# Minibinder mutations against a Bacillales restriction endonuclease

The target is a restriction endonuclease from Bacillales, possibly a single domain of it.

Target sequence: MIYKDNFFAVAECKRYSKTNKVTRPDIQKFHSAIIDCKADKGFFITTGEFTKYAESYVLDKPIKLINGEKLVEMIQHGTKFGANSYMKNLLE

Starting minibinder sequence: QVEVEIFADDPKAGNIAAWAIMMEFGPPVDELPLHIYLKDGDGYTLVKIITFKRDNGEVTFRVDRYNKKGELVSSRTFDTLAEALLA

Predicted complex (target, then binder):
Amino acid sequence: MIYKDNFFAVAECKRYSKTNKVTRPDIQKFHSAIIDCKADKGFFITTGEFTKYAESYVLDKPIKLINGEKLVEMIQHGTKFGANSYMKNLLE
Amino acid sequence: QVEVEIFADDPKAGNIAAWAIMMEFGPPVDELPLHIYLKDGDGYTLVKIITFKRDNGEVTFRVDRYNKKGELVSSRTFDTLAEALLA
């Protein structure tokens, strides 16, 4: 049996509207933070959307982008953790 | 061992991120806390969500909240993540 001793990730969440998309410069700043704190992976989460340039930027990087559409899906299928109306309302 | 630190500008953003991370990794194995750093002025407050698996297989969540000085100000236990995040 082989164990990895450390897996360290960081996450950031921005509650943006659909018209205020997360841009490539936003993700580049987050990528610099991942490097500075020596994380193995990053999660950038938004209630809104990412630009196609932000999405293209992460294709070769240890960064997962989670947009509002994916968040709705996660809540709808997340009965394992007791999903409730509060979590659904956060994505309103 | 999985360690995730969440940075959020407000409690709602922190709760959304915590939910997404739990869906991504599932319940933490063992007692590793999820650390949520909530922006509060030019500093941060800390919320630790600690998952326990009881002998009967039931999962519970302890939420420890710290002020900007790093002092523990509350510690409560909940049967669901949704209840823990509402507290």

All structures here are predictions, and each effect on binding is inferred from the modelled interface rather than measured.

## The binder's helices

The first candidate carries L86Y, in the binder's second helix, where Leu86 rests against target Tyr86. The mutation is predicted to be tolerated, with no real gain, so the starting design remains the baseline. The new tyrosine meets the same target residue, and binder Ile16 picks up target Leu91. An aromatic ring seems to offer nothing over leucine here.

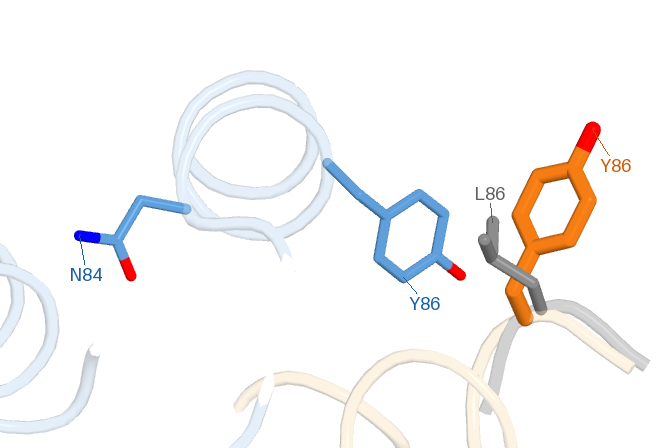
L86Y beside target Asn84 and Tyr86, with the old side chain in gray, the new one in orange and target residues in blue. Here and below, any dashes link polar atoms that lie close in one sampled model; a bond that most other predictions lack is treated as absent in the text.

K12W changes a lysine in the binder's first helix that lies against target Arg15 and Leu90. Predicted affinity falls sharply. Tryptophan keeps both partners and adds target Thr47, while binder Ile6 touches target Ala11, but binder Ala13 and Ile16 lose their hold on target Arg15. The rigid ring may crowd the arginine away from the helix in a way that flexible lysine does not.

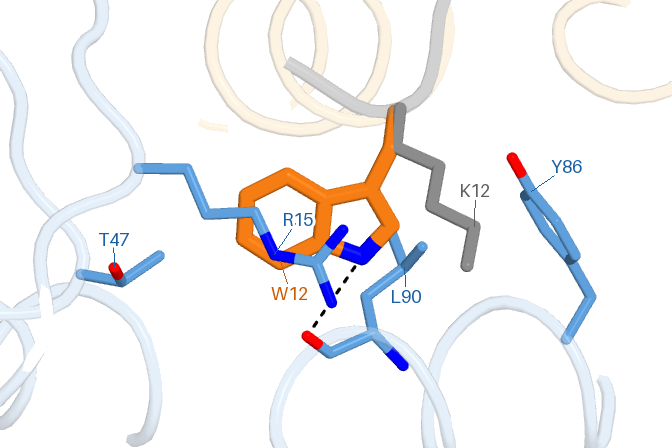
K12W with target Arg15, Thr47, Tyr86 and Leu90.

## The paired strands

Binder Phe7, in the first strand, makes a backbone hydrogen bond with the backbone of target Ala11. The candidate with F7S scores far below the baseline. It has no reliably predicted binding position, so its contacts cannot be read. Serine could make the same backbone bond, which suggests that the ring matters in another way, perhaps by supporting the binder's fold or favoring a strand shape.

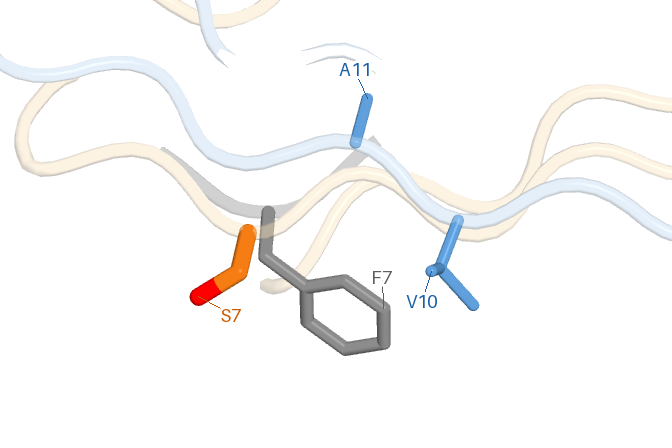
F7S near target Val10 and Ala11.

E3K reverses a charge on the same strand, where binder Glu3 pairs with the backbone of target Phe7 and Ala9 and leans on target Phe8. Predicted affinity is essentially unchanged, and the baseline stays. Lysine reproduces these contacts. Backbone pairing and a long side chain beside the ring probably matter more here than the sign of the charge.

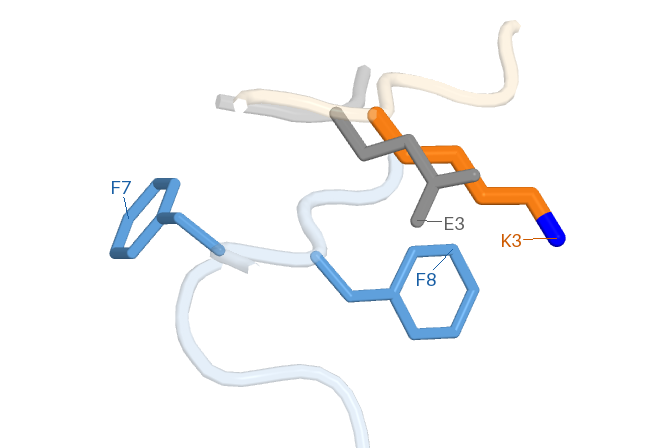
E3K alongside target Phe7 and Phe8.

I6F enlarges a residue of the binder's strand that only grazes target Ala11. The mutation is computed to be highly unfavorable, and the prediction cannot place the binder on the target with any certainty. With no contacts to inspect, one possibility is that the ring fits poorly where the smaller, branched isoleucine sits.

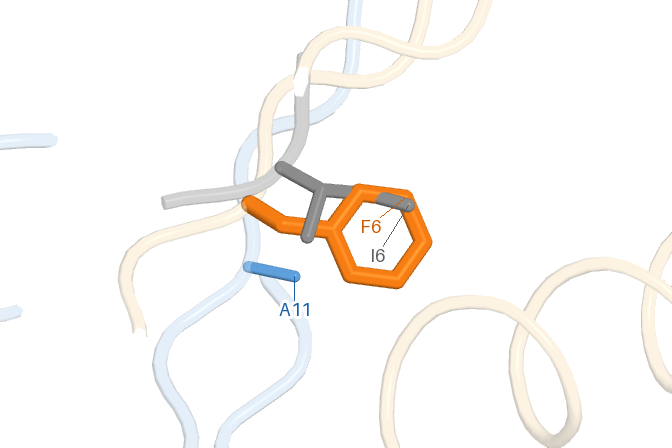
I6F next to target Ala11.

Binder Glu5 touches target Phe8 and hydrogen-bonds, main chain to main chain, with target Ala9 and Ala11. With E5L, the candidate scores level with the baseline and is not kept. Leucine preserves both the pairing and the ring contact, so the acidic group appears dispensable, though an aliphatic replacement brings no predicted benefit.

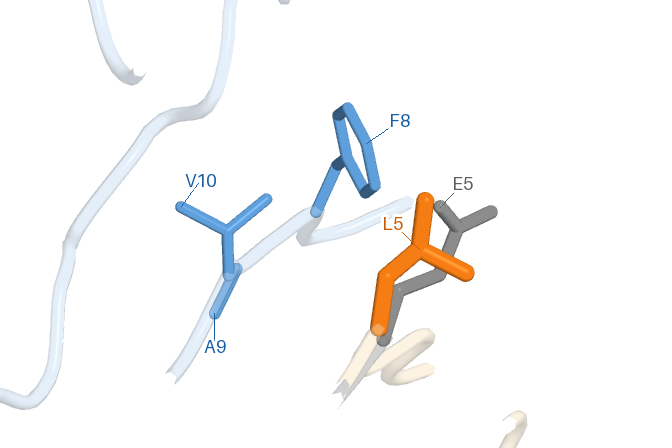
E5L with target Phe8, Ala9 and Val10.

## Along the helices and the strand

L86Q puts a polar amide in place of the binder leucine that adjoins target Tyr86. Predicted affinity rises, and this candidate becomes the baseline. Glutamine still touches the tyrosine, and the differences appear elsewhere: binder Trp19 hydrogen-bonds to the backbone of target Met74, binder Thr80 meets target Gly82, and binder Ile16 reaches target Leu91. That last contact also appears with L86Y, so it is unlikely to explain the gain alone. The flexible glutamine may let both binder helices settle more closely onto the target.

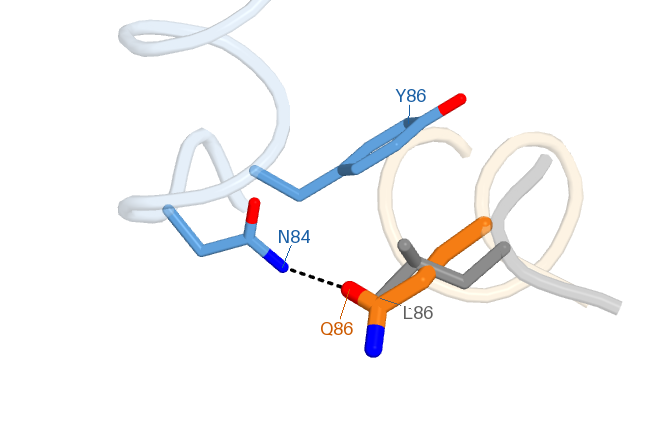
L86Q beside target Asn84 and Tyr86.

Q1S shortens the binder's first residue, whose backbone pairs with target Asp5 and Phe7. The candidate scores below the baseline. Serine keeps the bond to target Phe7 and trades Asp5 for Asn6, while binder Phe7 gains target Val10. Farther away, binder Trp19 loses its bond to target Met74, and binder Leu81 and Ala82 lose interactions with target Phe81. Glutamine may help seat the strand's tip, though the contacts do not show how the effect travels so far.

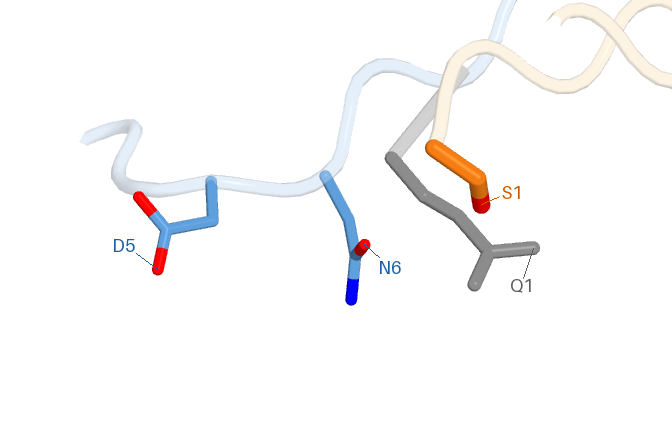
Q1S near target Asp5 and Asn6.

E5A trims the binder glutamate that sits by target Phe8 and pairs with target Ala9 and Ala11. This is predicted to be tolerated, neither helping nor hurting, and the baseline is retained. Alanine keeps the backbone bonds and still touches the ring. As with leucine, the strand pairing seems not to depend on the glutamate side chain.

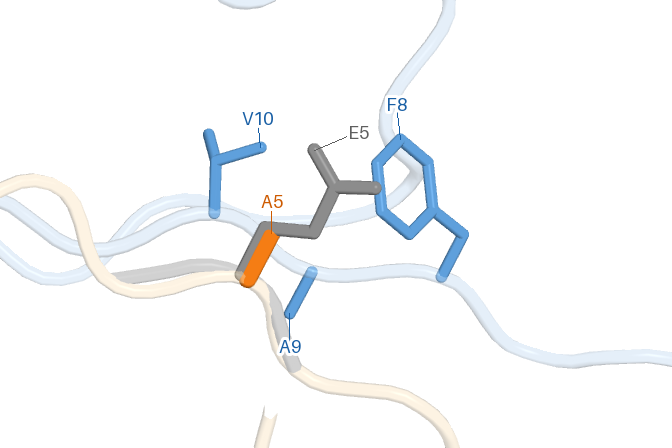
E5A with target Phe8, Ala9 and Val10.

In the binder's first helix, Ile21 nestles against target Ala11 and Phe43, and I21G removes its side chain. Predicted affinity decreases steeply. Glycine makes no lasting contact with the target. Binder Val4 also leaves target Ala9, binder Pro27 leaves target Phe81, and the bond from binder Trp19 to target Met74 disappears. A gap in the hydrophobic packing, together with glycine's tendency to loosen helices, probably accounts for such widespread losses.

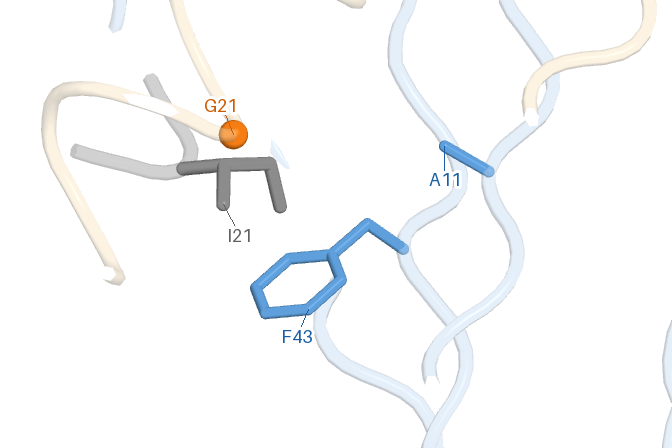
I21G facing target Ala11 and Phe43.

## The target loop around Phe81

Binder Ala82, in the second helix, bonds through its backbone to that of target Phe81 and fits against target Gly82 and Met87. Its mutation to a long, charged residue, A82R, is predicted to be damaging. Arginine merely brushes target Ala83. Binder Ile16 gains target Met87, but binder Thr80 loses target Gly82, and binder Trp19 loses both target Gly78 and its bond to Met74. The larger side chain likely prevents the close approach that backbone bonding requires.

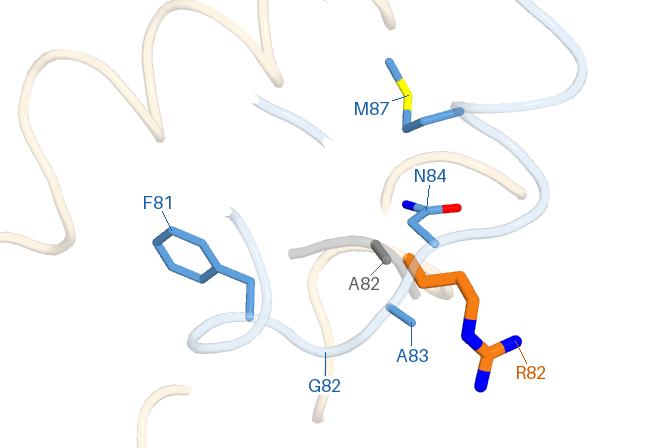
A82R by the target loop from Phe81 to Asn84, with target Met87.

A82F places an aromatic ring at the same site, replacing the alanine that lies by target Gly82 and Met87 and bonds to target Phe81. Predicted affinity falls. Phenylalanine contacts target Ala83 and Tyr86, but the backbone bond is gone, and binder Trp19 gives up target Phe81, Ala83 and its bond to Met74. Since a charged and a hydrophobic replacement fare alike, size is the likely problem.

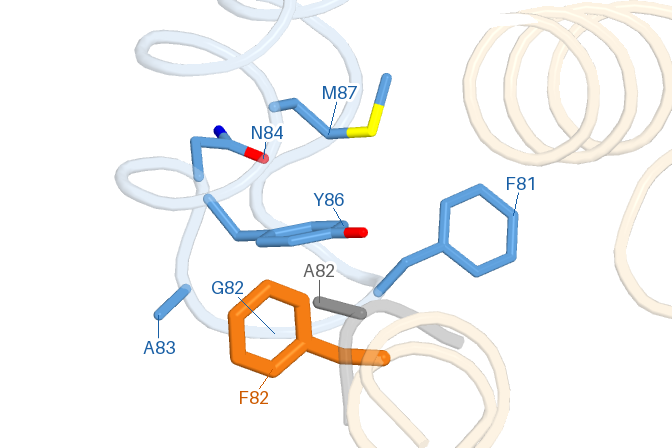
A82F by the target loop from Phe81 to Asn84, with target Tyr86 and Met87.

The neighboring binder residue, Leu81, engages target Phe81 through both a backbone hydrogen bond and nonpolar contact. L81Q is computed to be unfavorable. Glutamine has no consistent partner on the target, and the whole binder shifts. Binder Phe7 now pairs with target Cys13, and binder Asn15 trades target Tyr86 for the backbone of target Lys88 and Leu91. Binder Lys12 and Ile16 both leave target Leu90. Leucine against the aromatic ring probably acts as an anchor that a polar amide cannot supply.

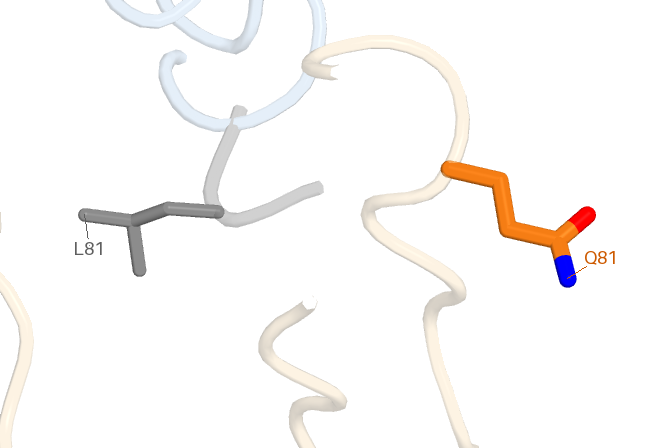
L81Q with the old binder laid onto the new pose and no target residue close enough to be drawn.

## The strand and the first helix

Q1Y replaces the glutamine at the tip of the binder's strand, which is backbone-paired with target Asp5 and Phe7. The candidate scores below the baseline. Tyrosine keeps the same pairing, so the contacts leave this decrease unexplained.

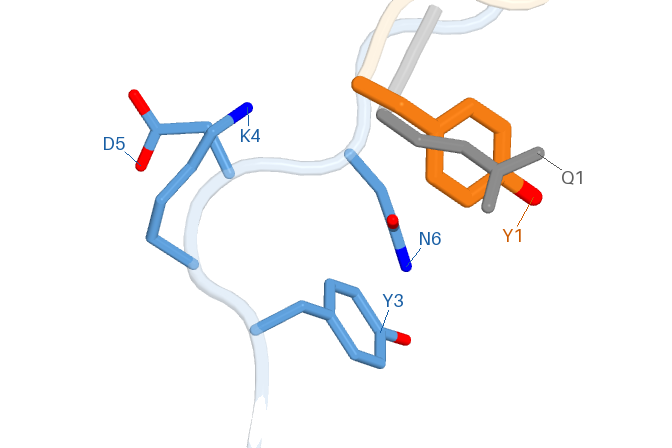
Q1Y near target Tyr3, Lys4, Asp5 and Asn6.

Binder Ile16 projects from the first helix into a pocket lined by target Cys13, Arg15, Leu71, Leu90 and Leu91. I16N, which introduces a polar residue of similar size, is predicted to be severely damaging. Asparagine retains only target Leu71, and the binder moves. Binder Met22 and Pro27 now touch target Met87, and binder Met23 touches target Tyr86. Binder Lys12 loses target Leu90, and the hydrogen bonds from binder Asn15 to target Tyr86 and from binder Trp19 to target Met74 break. Burying an amide in this mostly nonpolar pocket is probably too costly.

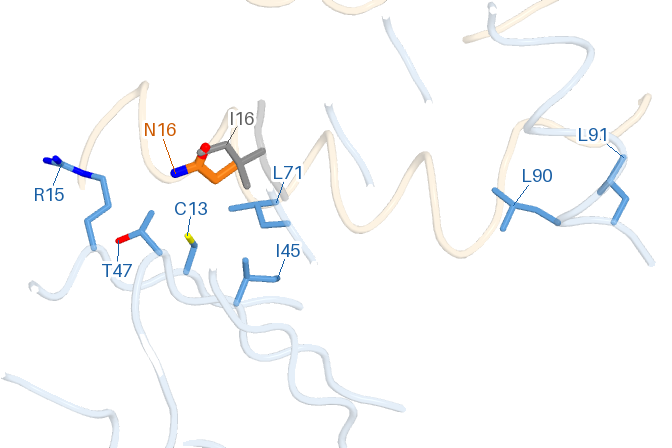
I16N among target Cys13, Arg15, Ile45, Thr47, Leu71, Leu90 and Leu91.

E5Y brings an aromatic side chain to the binder position where glutamate touches target Phe8 and pairs with target Ala9 and Ala11. Predicted affinity increases, and the mutation joins L86Q in the new baseline. Tyrosine has the same partners as glutamate, while binder Trp19 lets go of target Ala83 and binder Leu85 of target Met87. The contacts alone do not account for the gain. Because leucine and alanine are neutral here, a closer fit between the aromatic rings is a more plausible cause than removal of the charge.

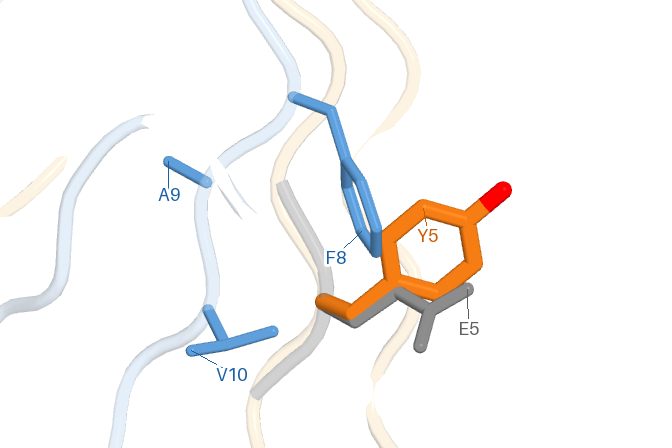
E5Y with target Phe8, Ala9 and Val10.

I6F is now tested next to binder Tyr5, again replacing an isoleucine that makes only slight contact with target Ala11. The candidate scores far below the baseline. This time the contacts can be read: phenylalanine presses against target Ala11, and binder Trp19 and Leu85 regain target Ala83 and Met87, respectively. However, binder Trp19 loses its bond to target Met74, and binder Met23 parts from target His77. The extra bulk may disturb the seating of the first helix, which would fit the result in both backgrounds.

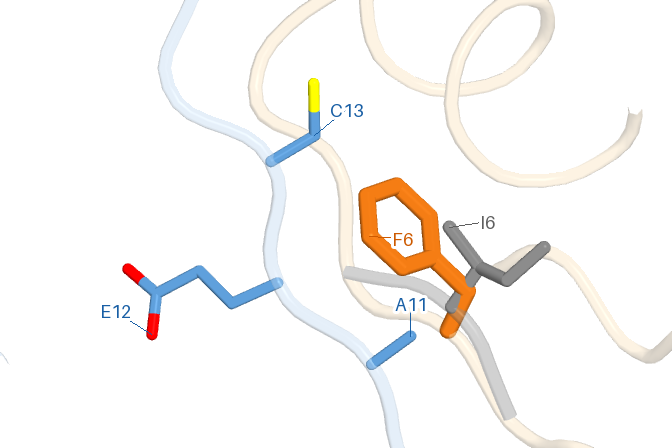
I6F beside target Ala11, Glu12 and Cys13.

## The loop facing target Arg15

Binder Asp10, in the loop between the first strand and first helix, forms a salt bridge with target Arg15. D10L is computed to be strongly unfavorable, and no dependable arrangement of the complex emerges. Leucine cannot pair with the arginine's charge, which is a likely cause. Aspartate may also help shape the turn into the helix.

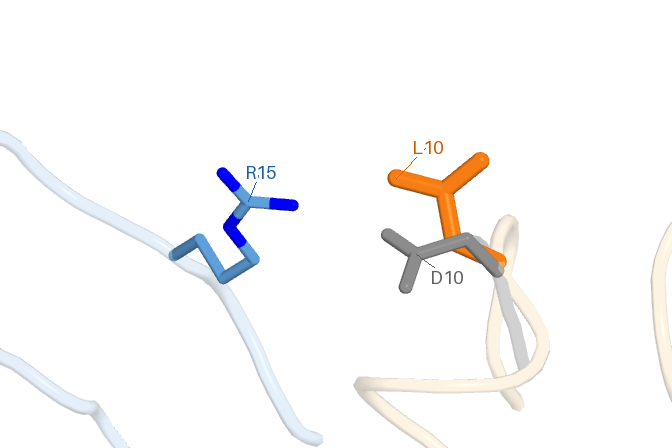
D10L near target Arg15.

D10Y exchanges the same salt-bridging aspartate for a large, uncharged ring. Predicted affinity drops substantially. Tyrosine lies against target Arg15, but binder Lys12 and Ala13 lose their contacts with that arginine. Binder Val4 loses target Ala9, while binder Trp19 gains a packing contact with target Met74. Together with D10L, this suggests that packing cannot substitute for the charge pair.

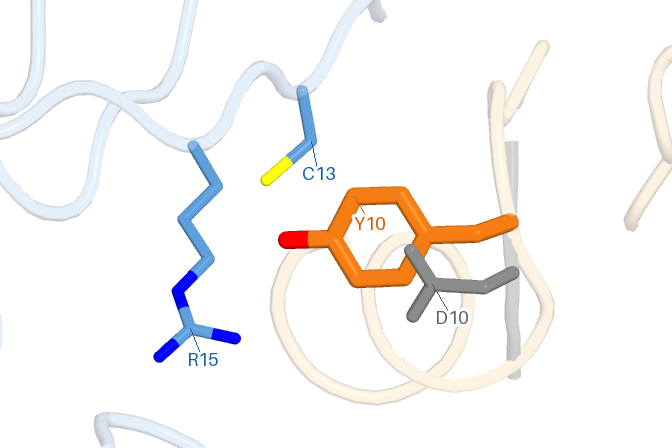
D10Y with target Cys13 and Arg15.

## The resulting design and the target's preferences

The best design overall carries L86Q and E5Y. It scores far above the starting design, and its interface is predicted with confidence.

Final minibinder sequence: QVEVYIFADDPKAGNIAAWAIMMEFGPPVDELPLHIYLKDGDGYTLVKIITFKRDNGEVTFRVDRYNKKGELVSSRTFDTLAEALQA

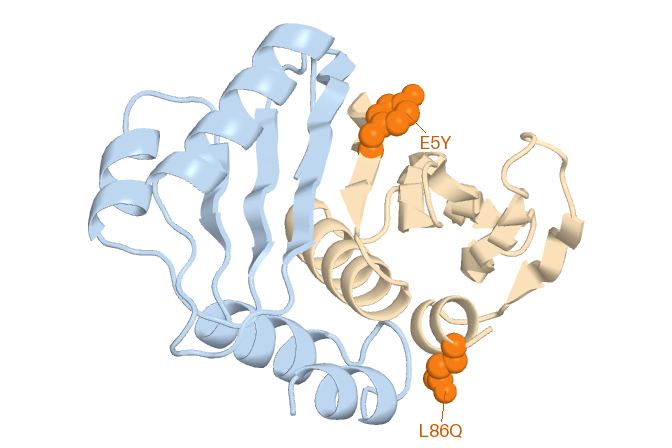
The whole final complex, with the target in pale blue, the binder in pale orange and the side chains that differ from the start as orange spheres.

The predictions favor a binder strand that pairs along the backbone of target Phe7, Ala9 and Ala11. Binder position 3 accepts either charge. Position 5 tolerates glutamate, leucine or alanine, but does best with tyrosine beside target Phe8. Glutamine is preferred to serine or tyrosine at binder position 1, and Phe7 should stay, even though its modelled contact is through the backbone.

In the first helix, the predictions favor hydrophobic side chains at binder Ile16, in the pocket by target Leu71, Leu90 and Leu91, and at binder Ile21, against target Phe43. Binder Trp19 is never mutated, but its hydrogen bond to target Met74 appears with L86Q and vanishes in many lower-scoring candidates, so it looks worth preserving. Target Arg15 is best met by an acidic residue at binder position 10 and a slender one, such as lysine, at 12. The final model also has salt bridges from binder Asp9 to target Lys14 and from binder Glu24 to target Lys64, although their importance is untested.

In the second helix, the preferred binder residues are a nonpolar leucine at 81 against target Phe81, a small alanine at 82 that lets the backbones meet, and glutamine at 86 beside target Tyr86. The predictions argue against adding bulk at binder positions 6, 12 and 82, making 16 or 81 polar, stripping the side chain from 21, and removing the negative charge at 10.